Engineer: How does a small helical binder cover a surface where greasy side chains sit right beside charged ones? It has to bury the first kind without stranding the second, and that is the problem at this site on a MarR family transcriptional regulator from Sphingomonas.

The target sequence is: MHKRFDQSVAAIGITRSQWTLVAVIARRPGVTQREVAEILEISEASVGRSIDRLCSDGMLVRKPKEDDRRAYCIHLTDAADALLDRISTVAEAHEEALFAGFEPDDLARLEGYLDKLAANVAAAK

The starting minibinder, 67 residues long, is: MSEEIEEIVDFLEFKEFFFERYRKNRGGDPDPDAERILRIYEKLLEIILFLSGDEQEYERFLRIFGP

Co-folded model of the target and the binder:
Amino acid sequence: MHKRFDQSVAAIGITRSQWTLVAVIARRPGVTQREVAEILEISEASVGRSIDRLCSDGMLVRKPKEDDRRAYCIHLTDAADALLDRISTVAEAHEEALFAGFEPDDLARLEGYLDKLAANVAAAK
Amino acid sequence: MSEEIEEIVDFLEFKEFFFERYRKNRGGDPDPDAERILRIYEKLLEIILFLSGDEQEYERFLRIFGP
């Protein structure tokens, strides 16, 4: 499953590191480049090059942070919507294959079991 | 082993991110089954990362998906 998803997305022209970068930005609109580097545990220089590439491709824009002229806030563009639609279609197909035969009640029971396991794991920590 | 765990974390980041974005952008009712499936994926990964003993990937997961 993981390999097939990567292959499908690579055909769209996005590398694995670029997806991770895009995911962080989408969850945190207006996040700074420094914050992205901290979250991903990579250098600001490496993040900067990736953001430059995605800006050049029309996927991201930098906007100056109002209260810190040394920082830029990073945003997704409208052009990124078409890419997200294509990637979402691939993700939906993988999900349909994985959960073939599961009914909504089956999913609810599975989630409940996993909630108990996660709570037990957290308590053991 | 660490490389395989990183790939799983990257995939889940991608899937959670796209569900969250499309739910907000569609403006309609979310699909409760799709949202439940996403929570199932997150729980599976969290449990696997904890049991694997790869503390760096577990902490990375919490930074990206945690509160």

Analyst: All the structures and binding outcomes here are computed, and none is measured. The binder meets this mostly helical site with three helices, and every mutation is in the binder.

Engineer: What happens with E6R and R21W, both in helix 1?

Analyst: Predicted binding is stronger than at the start, and both carry forward. Binder E6 only grazes target R16, whereas R6 forms a salt bridge with target E41. At position 21, tryptophan gives up arginine's bridge to target D81 and its contact with L76, and lies against D81 and L84. A new charge pair and a broad ring over leucine could each help.

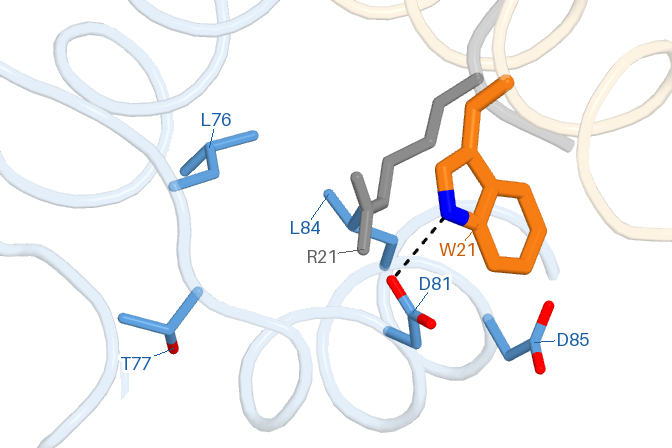
R21W beside target L76, D81 and L84, with the old side chain gray, the new one orange and target residues blue. Only one of the repeated predictions is pictured each time, with dashes for its possible hydrogen bonds; the description keeps to bonds found in a majority of the models.

Engineer: And adding F18L, Y22R and N25K along the same helix?

Analyst: This mutant ranks higher and becomes the best design so far. Position 18 moves its contact from target S88 to I87, a natural partner for leucine. Binder Y22 has no steady contact, but R22 reaches target S88 and pairs with E92, while binder K25 just brushes target D81. Their contributions cannot be separated here.

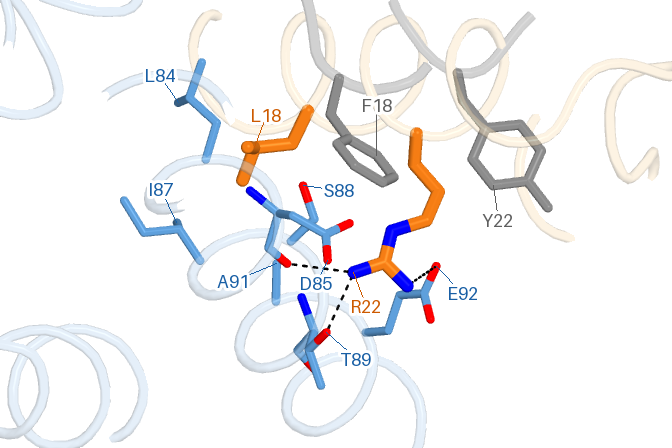
F18L and Y22R near target I87, S88 and E92.

Engineer: How about W21M with F50L?

Analyst: It is predicted to bind more weakly, so neither is kept. Methionine still touches target L84 but loses D81. In helix 2, leucine keeps target V121, exchanges A124 for A122 and adds a backbone hydrogen bond to K125. Both mutations remove an aromatic ring, so reduced packing surface may be the cost.

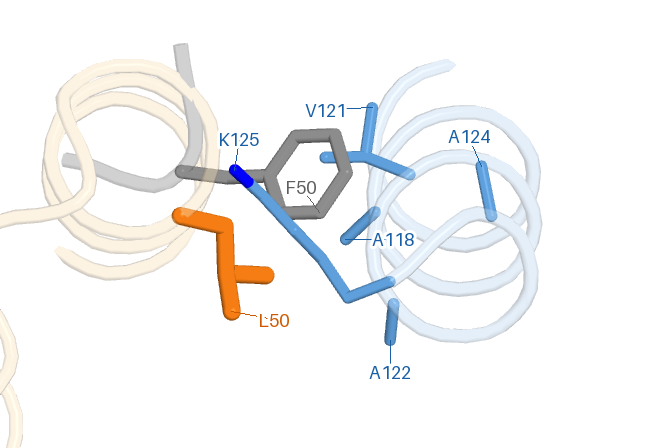
F50L among target V121, A122, A124 and K125.

Engineer: What do R26L, K43M and E46D do?

Analyst: They rank lower and are dropped. Binder K43, in helix 2, bridges to target E111 and D115. Methionine fits against the same stretch but cannot pair with either acid, a plausible reason for the decline. Binder D46 trades contact with target V121 for a bridge to K125, which binder E55 loses. Position 26 has no steady contact either way.

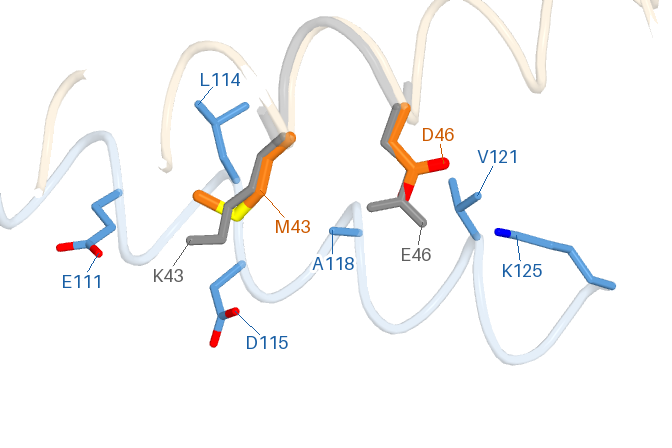
K43M and E46D with target E111, D115, V121 and K125.

Engineer: Suppose the mutations are E16Q, R22K and K43R.

Analyst: Predicted binding is essentially unchanged, and the best design so far stands. Binder K22 retains the bridge to target E92, and binder R43 retains the one to target D115, though not to E111. Binder Q16 hardly reaches target R27. The two positive side chains seem roughly interchangeable at 22 and 43.

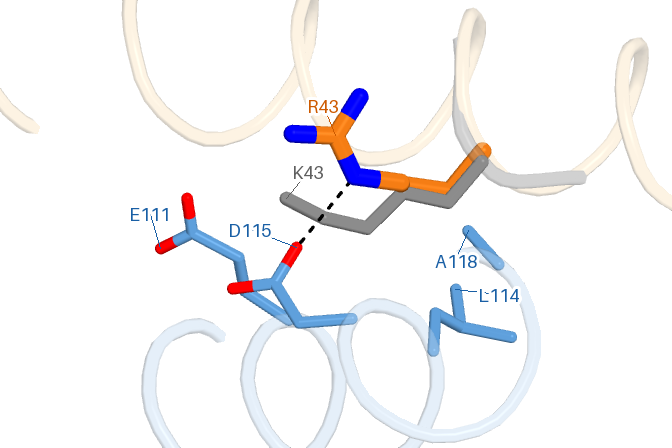
K43R beside target E111, L114, D115 and A118.

Engineer: What about R26K and R36S?

Analyst: That pair weakens predicted binding and is set aside. Position 26 again lacks a steady partner, which points toward 36 in helix 2. Arginine there lies along target L107 and A108 and ends in a salt bridge with E111. Serine offers only a hydrogen bond to that glutamate, giving up both reach and charge.

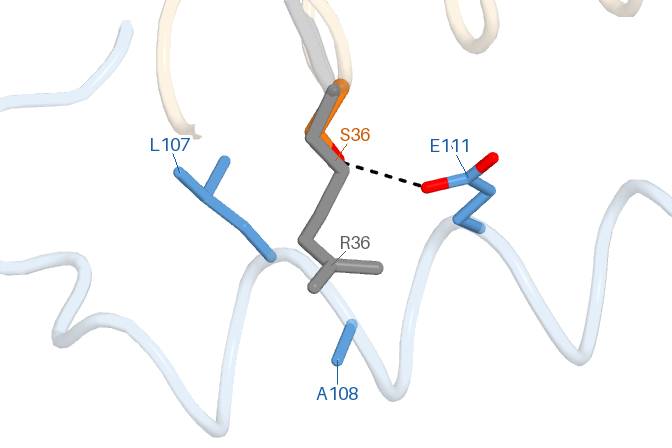
R36S facing target L107, A108 and E111.

Engineer: How does the mutant with F14D, F17T and D33V fare?

Analyst: It ranks about level and is not adopted. Binder D14 loses phenylalanine's contacts with target A23 and I87 but gains a bridge to R16 and a hydrogen bond to W19, while approaching the target's negative D6. Binder T17 loses target A26 and L84, and binder V33 loses target P104 and most of its contact with L107. Polar gains may be offsetting lost packing.

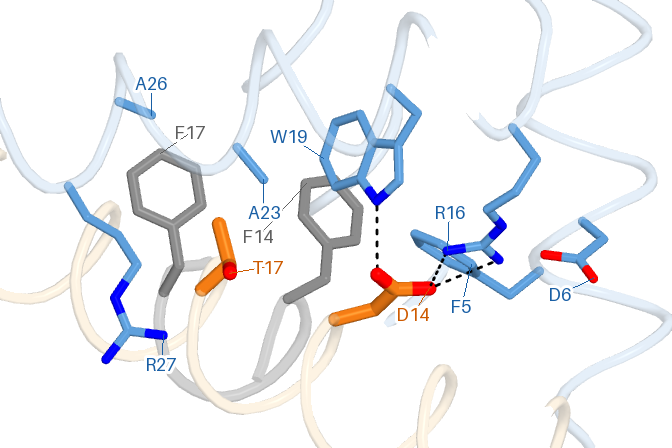
F14D and F17T near target F5, R16, W19, A23 and R27.

Engineer: And R6P together with I37D?

Analyst: Predicted binding is weaker, so both are discarded. Proline removes the bridge to target E41. Binder I37 rests against target E95, F99 and L107, but aspartate keeps only F99, and the binder shifts on the target. Proline in a helix and a carboxylate on a largely greasy patch are both likely liabilities.

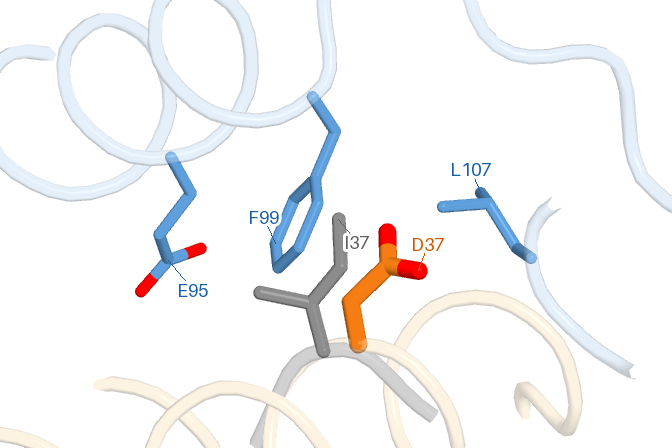
I37D with target E95, F99 and L107.

Engineer: What comes of F11R, R22Y and D33V?

Analyst: The ranking hardly moves, and nothing carries forward. Binder R11 preserves phenylalanine's contacts with target H2, F5 and W19 and adds a bridge to D6, showing how arginine's long stem can pack too. Binder Y22 loses the bridge to target E92, and binder V33 again only skims target L107. These effects may cancel, or each may be small.

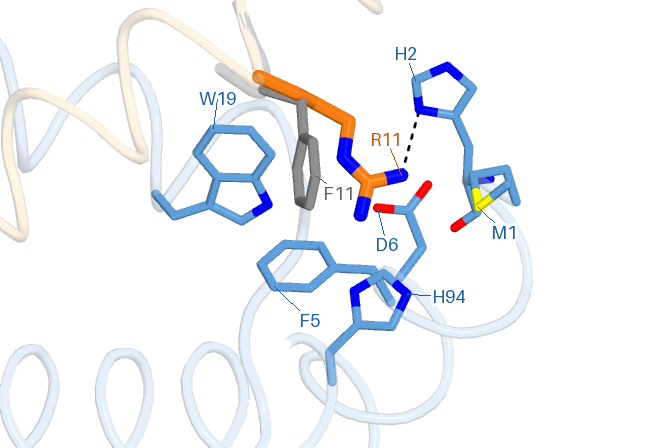
F11R among target H2, F5, D6 and W19.

Engineer: Consider E7K, F14D and F50D.

Analyst: This mutant is predicted to bind more tightly and becomes the best design so far. The binder settles into a shifted position. Its K7 lacks the glutamate's contact with target R16, while its D14 bridges to that arginine and hydrogen-bonds to target W19. Binder D50 keeps target V121 and pairs with K125. Each aspartate thus finds a positive partner beside a hydrophobic residue. Since F14D also appears in a level mutant, any benefit may depend on the accompanying mutations.

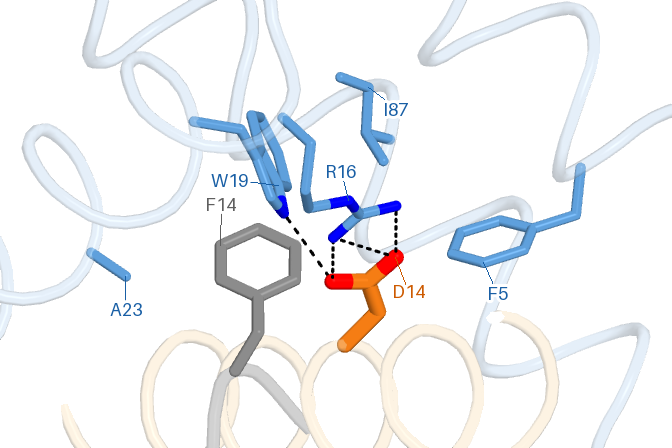
F14D beside target F5, R16 and W19.

Engineer: From there, what do D14E and R63K give?

Analyst: A lower rank, so neither stays. The longer glutamate still bridges to target R16 but loses the hydrogen bond to W19 and sits near the like-charged D6. In helix 3, lysine keeps the bridge to target E41 but loses the hydrogen bonds to R28 and the I39 backbone. Both charges are conserved, which suggests that geometry matters as well.

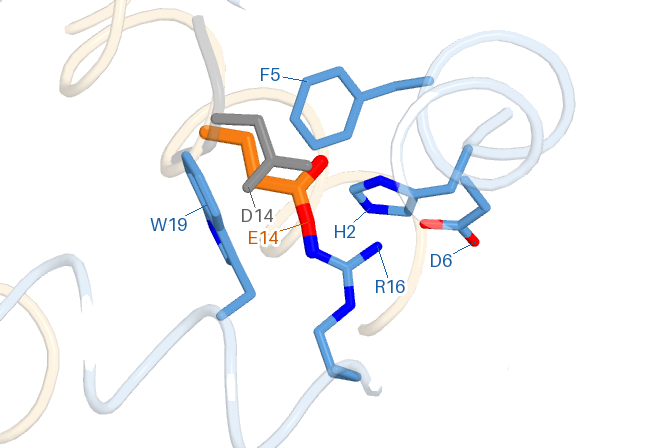
D14E near target F5, D6, R16 and W19.

Engineer: How about E13I, R36L and L44M?

Analyst: They are predicted to weaken binding and are left out. Position 13 has no steady contact before or after, and 44 touches target L114 either way. Binder L36 still covers target L107, A108 and E111 but cannot form the salt bridge. Packing alone seems insufficient at 36.

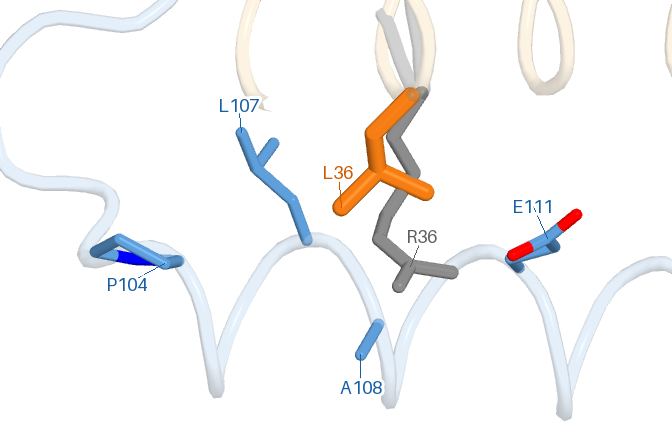
R36L against target L107, A108 and E111.

Engineer: What is the result of R22H, R63K and G66E?

Analyst: The mutant ranks below the best design so far, which stays. Histidine hydrogen-bonds to target E92 but lacks arginine's contacts with S88 and its bridge, in this design, to E95. Binder K63 retains only the bridge to target E41. In the binder's terminal loop, E66 loses glycine's backbone hydrogen bond to target R27. Any of these losses could contribute.

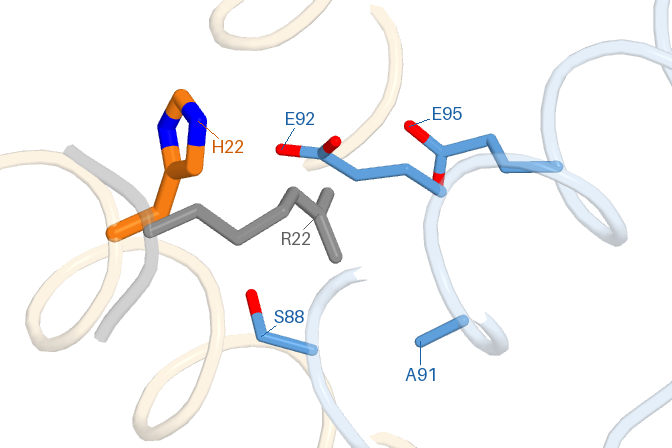
R22H with target S88, E92 and E95.

Engineer: And D14P, I37P and L51F?

Analyst: Predicted binding is far weaker, and all three are rejected. Binder P14 keeps target F5 but loses the polar links to R16 and W19. Binder P37 exchanges target L107 for E95, and binder F51 scarcely meets target V121, which leucine rests against. Proline cannot donate a backbone hydrogen bond, so placing one in each of the two main binding helices probably disturbs them beyond these local changes.

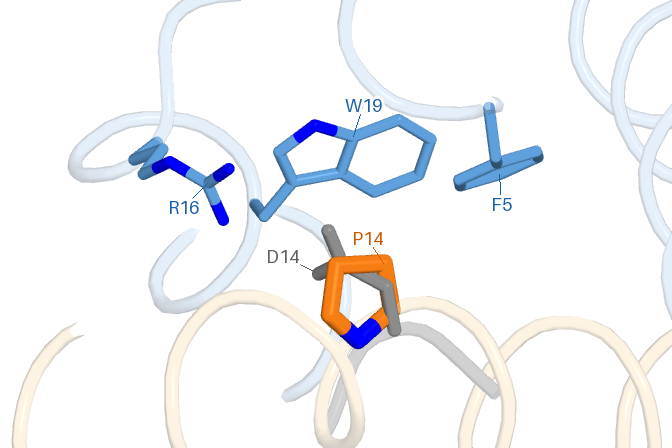
D14P facing target F5, R16 and W19.

Engineer: Where do F17M, W21N and F65W land?

Analyst: Lower in the ranking, so the design is unchanged. Binder M17 loses target A26 and R27. Binder N21 hydrogen-bonds to target D85 and S88 but gives up tryptophan's spread across A26, L76, D81 and L84. Binder W65 adds some contact with target R27, apparently too little to make up for the two rings removed from helix 1.

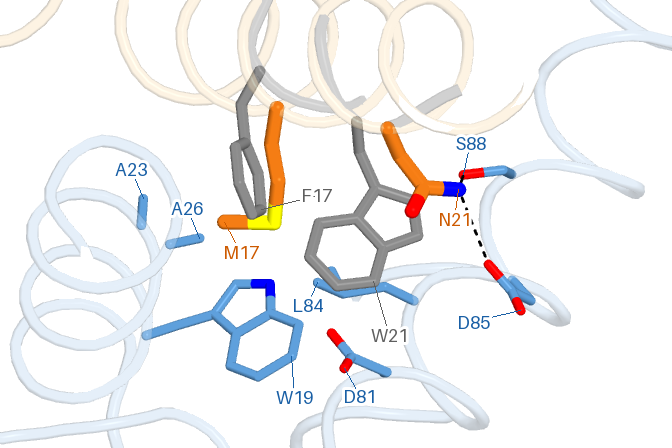
F17M and W21N among target W19, A23, A26, L84 and D85.

Engineer: What about E55D and F65M in helix 3?

Analyst: This mutant is expected to bind more weakly and is not retained. The shorter aspartate loses the bridge to target K125. Methionine keeps the backbone hydrogen bond to target R27, but its packing moves from A23 to R27. Either the reduced reach or the missing ring may be responsible.

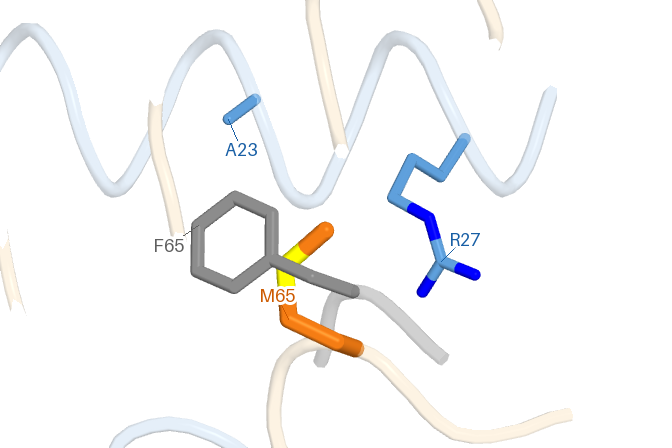
F65M beside target A23 and R27.

Engineer: How do K15Q and K24R compare?

Analyst: They rank higher, and both join the best design so far. Glutamine rests on target A91, replacing lysine's hydrogen bond to that residue's backbone. Binder R24 hydrogen-bonds to the backbone of both target A26 and R27, where lysine reaches only R27. Binder F11 also gains target L98. Arginine's multiple donors may help, though the pair does not isolate that effect.

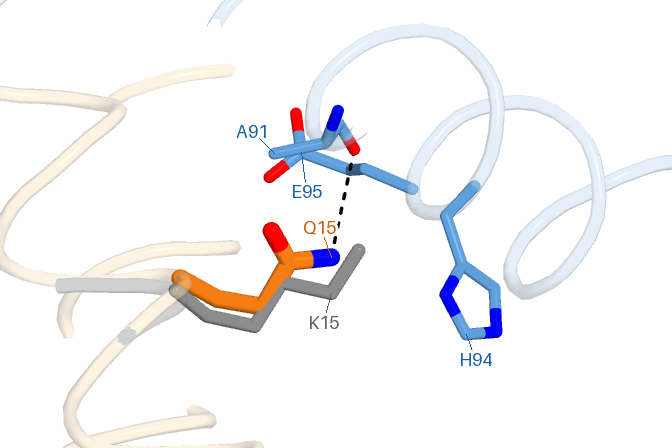
K15Q near target A91, H94 and E95.

Engineer: And R36H with R63E?

Analyst: Predicted binding weakens, and neither is kept. Histidine holds on to target L107 and A108 but has a hydrogen bond to E111 in place of the salt bridge. Binder E63 retains only its backbone hydrogen bond to target R28, losing I39 and E41. An acid is presumably a poor match for that glutamate.

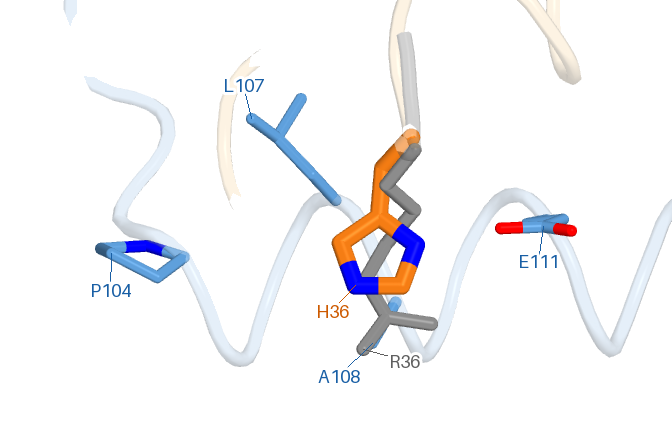
R36H with target L107, A108 and E111.

Engineer: Which design is best overall?

Analyst: The one carrying E6R, E7K, F14D, K15Q, F18L, R21W, Y22R, K24R, N25K and F50D. It ranks far above the start, and its interface is predicted with confidence.

Its sequence is: MSEEIRKIVDFLEDQEFLFEWRRRKRGGDPDPDAERILRIYEKLLEIILDLSGDEQEYERFLRIFGP

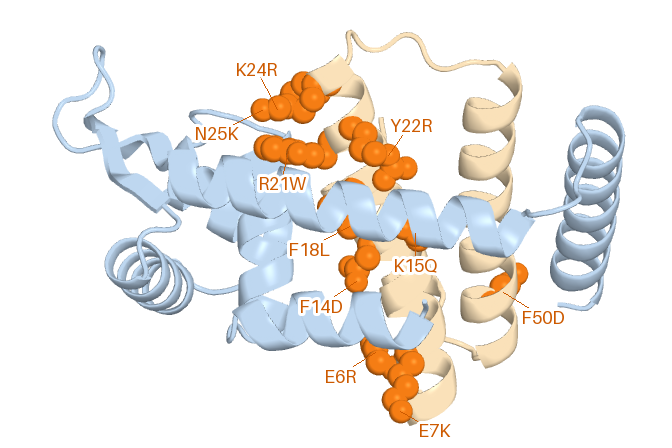
The whole final complex, with the target pale blue, the binder pale orange and side chains that differ from the start as orange spheres.

Engineer: So what does this target want from a binder?

Analyst: The predictions favor hydrophobic packing bordered by matched charges, although the grouped mutations make each single-position preference an inference. On binder helix 1, they favor aromatic F17 and W21 over target A26 and L84, with binder L18 against target I87. A short acid at 14 can serve both target R16 and W19, while arginine at 24 reaches the target backbone.

On helix 2, binder I37, I40, L44 and I47 cover the greasy strip formed by target F99, L107, L110, L114 and L117. Alongside it, the predictions favor arginine at 36 for target E111, lysine or arginine at 43 for target D115, and aspartate at 50 for target K125. On helix 3, they favor glutamate at 55 for that same lysine and arginine at 63 for target I39 and E41.

They disfavor prolines in the helices, smaller replacements for binder W21, an acid at 37, and removing the positive charge at 36, 43 or 63. Even swaps that conserve charge, at 14, 55 and 63, accompany weaker predicted binding when a hydrogen bond or salt bridge is lost.